# A helical minibinder on a prevent-host-death protein

The surface we are covering belongs to a bacterial prevent-host-death family protein. Its helices offer methionines and leucines, its strands add a phenylalanine and arginines, and an acidic tail runs along one edge.

Target sequence: MFEANCLEEQPADIVARVMEEQSPCFVTAREGVRGVLVPLDEVYTEVLETHPRVINALMKDLVRPGKDMAMYCVQVSMTDEQDAIRFTDEEGEPVLALVGAMRFLRWLEEENDEDSEEP

Our starting binder, with 80 residues in three helices: SLWELMQKHSPETVFELNKDLAIKNEEYPFQIYSLVKKLMASTSKKEKRALKKEIRKLFDEADELRKKAHKKLVKALKAN

Modelled complex:
């Protein structure tokens, strides 16, 4: 898992690194506006499925110049119990998600917690 | 929904209305992430328990602030 800042890098470059490394990214879109980009594999698809609401979006809209990364980050960070965003590529394949940083950190803590053991 | 309200405004307006609220919550994700990294690297059950307690306390504090920030942002977006 790595950290990136949209004030220092283009969103397209950040997303490309997430997809290349298959590693989550703790992204800062603007001061105080954050989320976690997760590559959708078998593990991180589970994080997405814990959300009551999954909003579908196009990956091209996430990476275009402008403020869409930051607006998406506000959405997921301010509605931490409800929203995640699932991004599809131009072929319609879900490849990436954005989740609230606090929701993702809670999931990470639970996956490393003895209390997550089964019945 | 917050997403629908946000789409009715320019991105600049959304960011300005959210800025003060988000700044109050900015440090919690970094603090928690730092502790979660220590939790994942730890091989000590005693250390893991102490880390879990601190992490849960920070989550509780952040959740209260985030609930307040959500309500304020929704109200501000509706007022504009």
């Amino acid at each position: 898992m790595f950290e990136a800042n949209c004030l220092e890098e283009q969103p397209a470059d950040i997303v490309a690194r997430v997809m290349e490394e298959q590693s989550p990214c703790f992204v800062t879109a603007r001061e105080g506006v954050r989320g976690v980009l997760v590559p959708l594999d078998e593990v991180y698809t589970e994080v997405l499925e814990t959300h009551p609401r999954v909003i579908n979006a196009l990956m091209k809209d996430l990476v275009r110049p402008g403020k869409d990364m930051a607006m998406y980050c506000v959405q997921v960070s301010m509605t931490d119990e409800q929203d995640a965003i699932r991004f599809t590529d131009e072929e319609g394949e879900p490849v990436l998600a954005l989740v609230g940083a606090m929701r993702f950190l809670r999931w990470l803590e639970e996956e490393n917690d003895e209390d997550s053991e089964e019945p | 929904s917050l997403w629908e309200l946000m789409q009715k405004h320019s991105p600049e307006t959304v960011f300005e209305l959210n800025k003060d609220l988000a700044i109050k919550n900015e440090e919690y994700p970094f603090q928690i992430y730092s502790l979660v990294k220590k939790l994942m690297a730890s091989t000590s059950k005693k250390e893991k328990r102490a880390l879990k307690k601190e992490i849960r306390k920070l989550f509780d504090e952040a959740d209260e602030l985030r609930k307040k920030a959500h309500k304020k942002l929704v109200k501000a977006l509706k007022a504009n």

The structures and binding effects are all computed, so take them as plausible estimates rather than measurements. Every replacement is in the binder, and each design is built on and compared with the best so far, the reference.

## The central helix and its surroundings

We begin with alanine 22 to arginine and proline 29 to phenylalanine, which give a far better predicted binder. Both sit in the central helix. Pro29 touches target Phe26 and Met102; Phe29 also reaches Arg34, Ala101 and Leu105. Arg22 trades alanine's contact with target Gly32 for a hydrogen bond to the Glu31 backbone. Filling a hydrophobic patch and removing a helical proline plausibly help, but the binder also shifts, and neither replacement is tested alone. This becomes the reference.

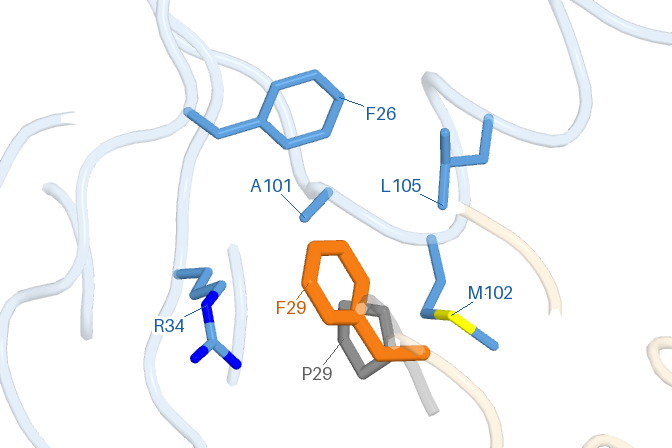
Proline 29 (gray) to phenylalanine (orange), with target Phe26, Arg34, Ala101, Met102 and Leu105 in blue. These views use one predicted model apiece and draw its polar contacts as dashes; only those that persist from model to model count as bonds in the text.

With leucine 39 to valine and arginine 56 to lysine, the design ranks far lower. Leu39 rests against target Glu109 and Asn112, while the shorter valine only grazes Asn112. In the third helix, Lys56 loses arginine's salt bridge to target Glu109. Both positions may need their reach.

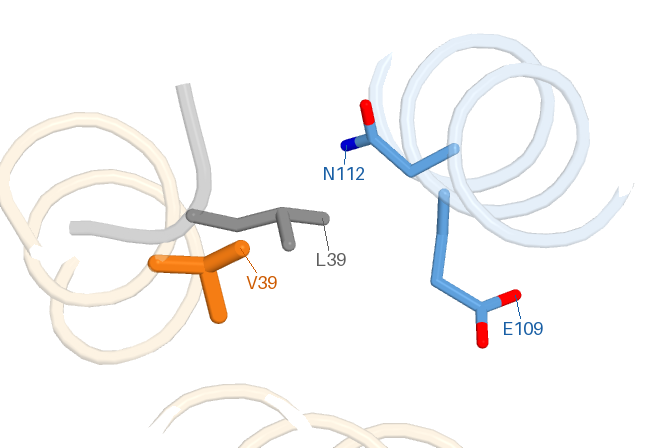
Leucine 39 to valine, beside target Glu109 and Asn112.

Isoleucine 23 to valine with glutamate 26 to arginine leaves the ranking about level. Position 23 hardly meets the target either way. Glu26 bonds to target Arg34 and the Gly32 backbone, whereas Arg26 pairs with Glu31, so one salt bridge may stand in for another.

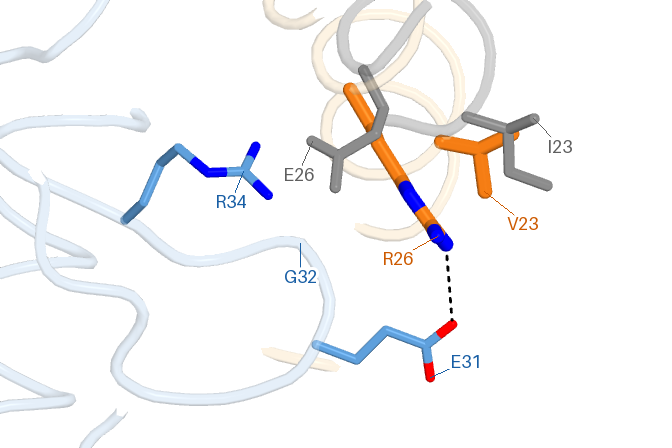
Glutamate 26 to arginine and isoleucine 23 to valine, near target Glu31, Gly32 and Arg34.

## The acidic tail and the strands

Arginine 49 to histidine, in the third helix, ranks about the same. A salt bridge to target Asp115 gives way to a hydrogen bond with Glu114, apparently an even exchange.

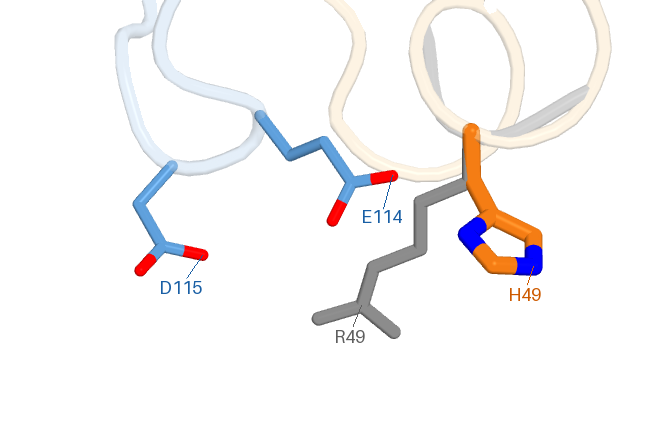
Arginine 49 to histidine, with target Glu114 and Asp115.

Tyrosine 33 to arginine makes a comparable predicted binder. This central-helix position leaves target Phe26, stays against Leu105, and turns its hydrogen bond with Glu3 into a salt bridge. Charge pairing perhaps offsets the lost ring. None of these neutral replacements is kept.

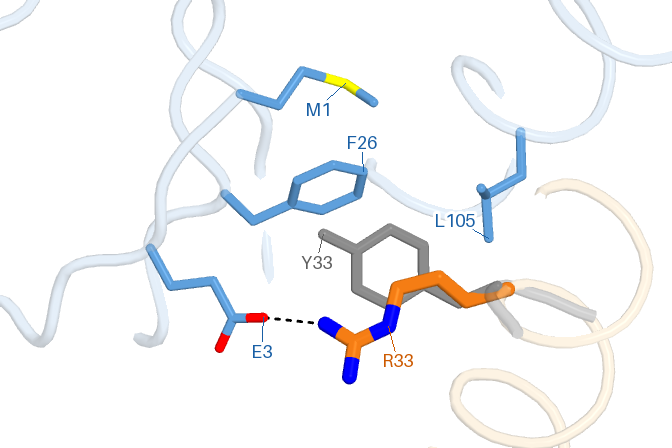
Tyrosine 33 to arginine, among target Glu3, Phe26 and Leu105.

Next, glutamate 12 to glutamine with lysine 48 to glutamate ranks lower. Gln12 forfeits a salt bridge to target Arg30. Lys48 hydrogen-bonds to target Asn112 and touches Glu114, but Glu48 only brushes Asn112. The acidic tail may repel it, though either replacement could be responsible.

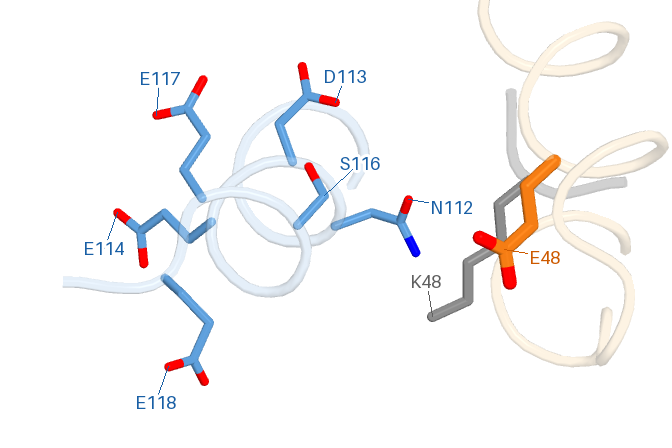
Lysine 48 to glutamate, near target Asn112, Asp113 and Glu114.

Leucine 39 to tyrosine and lysine 52 to arginine yield a poorer predicted binder. Tyr39 keeps leucine's partners and adds a bond to the target's Asn112 backbone. Lys52 bonds to the backbone of target Glu109 and Asn112 and pairs with Glu109 and Glu114; Arg52 pairs with Asp113 and Glu117 instead. Where the charge sits may matter.

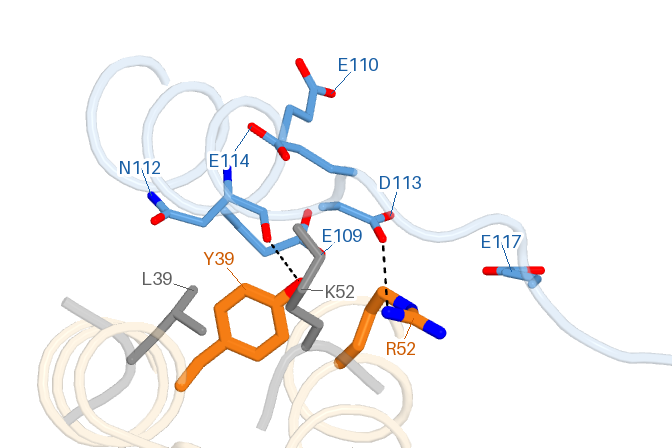
Lysine 52 to arginine and leucine 39 to tyrosine, with target Glu109, Asn112, Asp113, Glu114 and Glu117.

Take phenylalanine 15 to tryptophan and lysine 48 to arginine, and the design ranks lower. Early in the central helix, the larger ring keeps target Arg30 and Val33 but exchanges hydrophobic Met78 for charged Glu31. Arg48 gains a salt bridge to target Asp115, while binder Lys52 loses its backbone bond to Glu109. Either rearrangement could be costly.

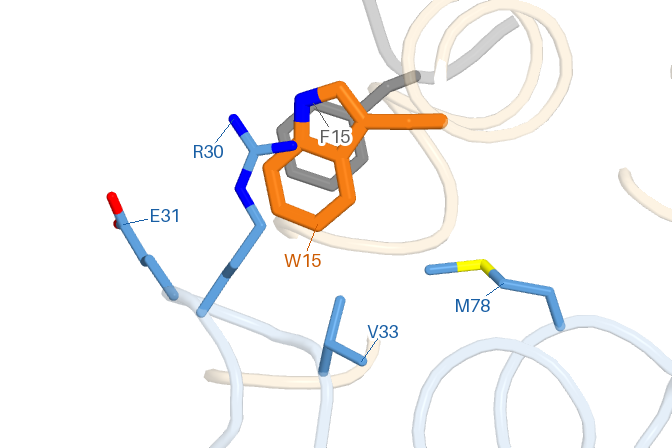
Phenylalanine 15 to tryptophan, with target Arg30, Glu31, Val33 and Met78.

## Around target Met102

Phenylalanine 59 to leucine gives a better predicted binder and our new reference. This third-helix position keeps target Met102 and Arg106 but releases Leu105. Farther away, binder Trp3 and Met6 gain contact with target Met71. The smaller side chain may let the helices settle; the local contacts alone do not explain the gain.

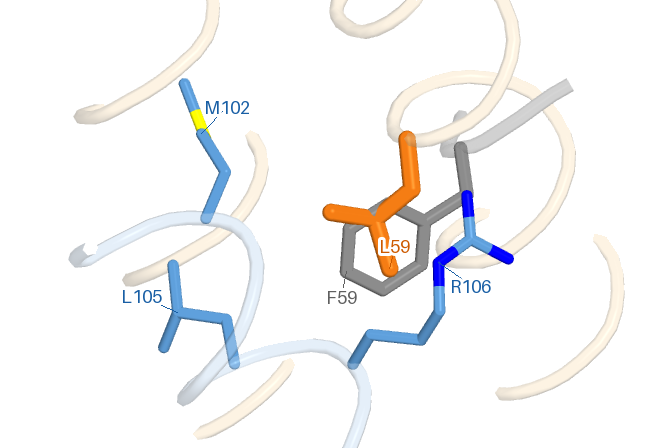
Phenylalanine 59 to leucine, against target Met102, Leu105 and Arg106.

Leucine 59 to asparagine ranks lower. Asparagine retains target Arg106 but loses Met102. Since it is close to leucine in size, its polarity is the likely problem.

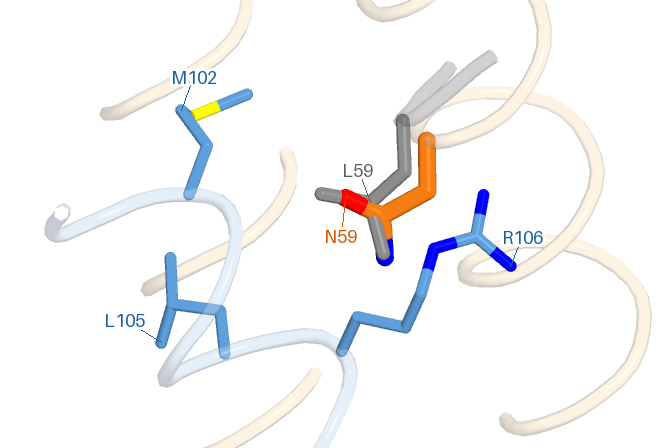
Leucine 59 to asparagine, beside target Met102, Leu105 and Arg106.

Pairing arginine 22 to asparagine with leucine 59 to methionine produces a poorer predicted binder. Arg22 lies along target Arg30 and Val33 and bonds to the Glu31 backbone; the short Asn22 scarcely reaches that turn. Met59 swaps target Met102 for Leu105. We cannot separate the two effects.

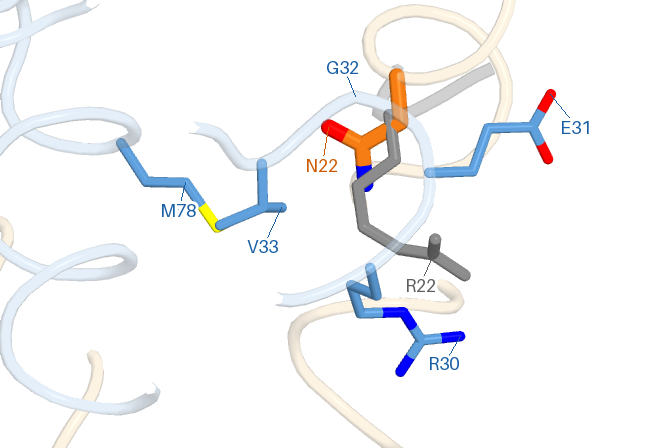
Arginine 22 to asparagine, by target Arg30, Glu31, Gly32 and Val33.

With phenylalanine 29 to isoleucine, the design ranks lower. Isoleucine holds target Arg34 and Ala101 and picks up Met102, but loses Phe26 and Leu105. A compact, branched side chain seems unable to span the patch as the ring does.

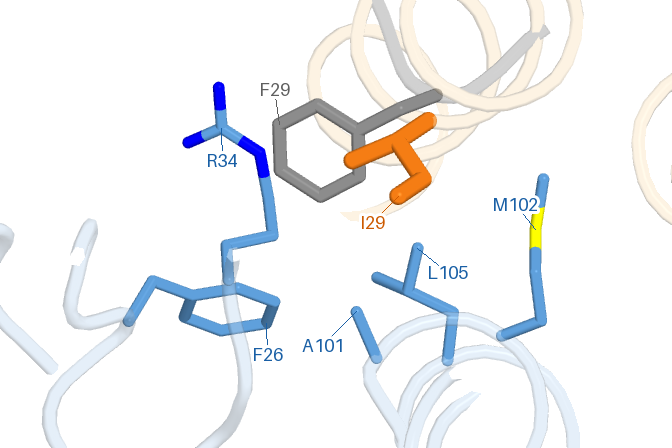
Phenylalanine 29 to isoleucine, among target Phe26, Arg34, Ala101, Met102 and Leu105.

Asparagine 25 to tyrosine hardly moves the ranking. A hydrogen bond to the target's Gly32 backbone is exchanged for contact with Met102, perhaps of similar worth. The reference keeps asparagine.

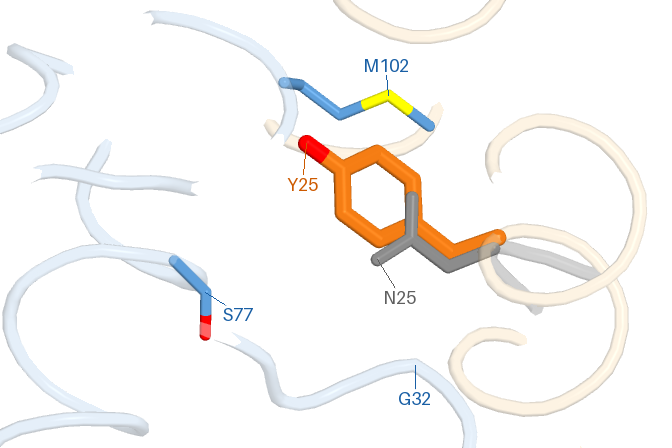
Asparagine 25 to tyrosine, with target Gly32, Ser77 and Met102.

## Across the target's helices

Leucine 2 to arginine with asparagine 18 to arginine ranks about level, and is not kept. In the first helix, position 2 lets go of target Thr79. Arg18 lies against target Met78, which asparagine only skims, and pairs with Asp80. Loss and gain may cancel.

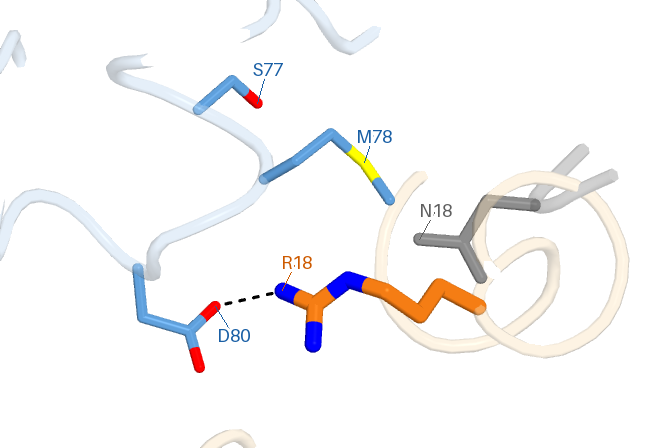
Asparagine 18 to arginine, near target Ser77, Met78 and Asp80.

Phenylalanine 29 to leucine plus aspartate 60 to asparagine makes a poorer predicted binder. Leucine retains target Phe26 but, like isoleucine, trades Leu105 for Met102. Asn60 reduces a salt bridge with target Arg106 to a hydrogen bond. Both losses could contribute.

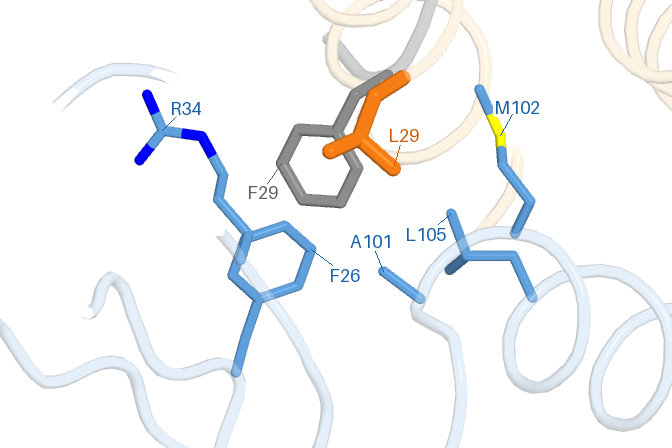
Phenylalanine 29 to leucine, among target Phe26, Arg34, Ala101, Met102 and Leu105.

The design carrying tryptophan 3 to phenylalanine and isoleucine 55 to lysine ranks lower. The smaller ring keeps target Tyr72 and Gln75 but loses Met71. Where Ile55 simply touches target Glu109, Lys55 adds a salt bridge and a bond to the Leu105 backbone. However, binder Val36, Leu39 and Met40 each lose a contact, so the new bonds may come at the expense of packing.

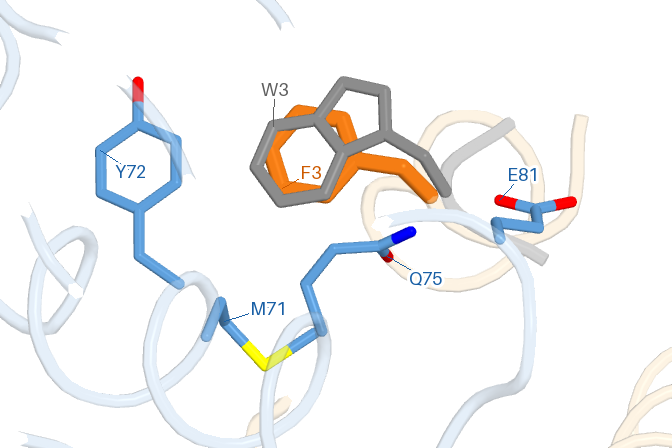
Tryptophan 3 to phenylalanine, with target Met71, Tyr72, Gln75 and Glu81.

Proline 11 to leucine with leucine 73 to phenylalanine ranks higher and becomes the reference. At the start of the central helix, Leu11 keeps proline's partners, target Lys67 and Met71, and adds Leu7 and Ala70. In the third helix, Leu73 only grazes target Val74, whereas Phe73 covers Val74 and Met78. Broader hydrophobic contact probably helps, though the credit belongs to the pair.

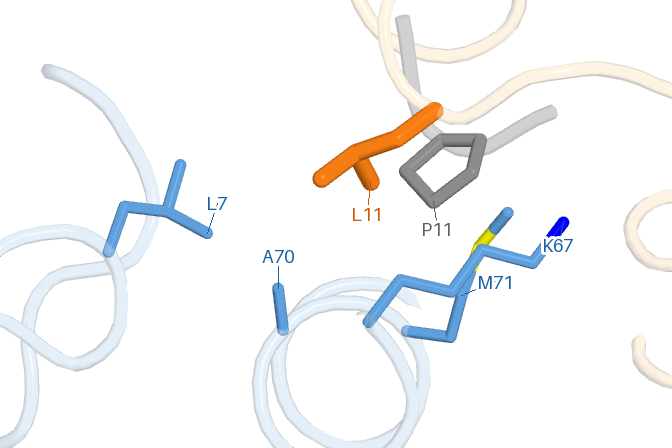
Proline 11 to leucine, against target Leu7, Lys67, Ala70 and Met71.

## The whole interface

That design is the best overall and a far better predicted binder than the start. It carries the new residues Leu11, Arg22, Phe29, Leu59 and Phe73.

Its sequence: SLWELMQKHSLETVFELNKDLRIKNEEYFFQIYSLVKKLMASTSKKEKRALKKEIRKLLDEADELRKKAHKKFVKALKAN

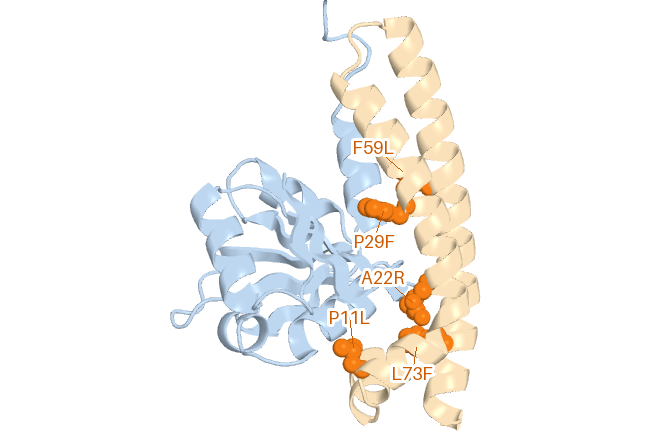
The final complex, with the target pale blue, the binder pale orange and side chains that differ from the start as orange spheres.

So what does this target want? At the center, the predictions favor hydrophobic side chains of suitable shape: phenylalanine at binder position 29, spanning target Phe26 and Leu105, and leucine at 59, against Met102. Along the target helix bearing Met71, Val74 and Met78, they favor designs with binder Trp3, Leu11, Phe15 and Phe73, although that evidence comes from paired replacements.

With the same caution, they favor binder Arg22 at the target's strand turn, Asp60 opposite target Arg106, and Leu39 with positively charged Lys48, Lys52 and Arg56 facing target Glu109 and the acidic tail. Binder positions 25, 33 and 49 tolerate the alternatives tried.

The predictions advise against smaller aliphatic residues at 29, asparagine or a bulky ring at 59, and probably negative charge beside the tail. Even swaps between lysine and arginine deserve care, since every design containing one ranks below its reference.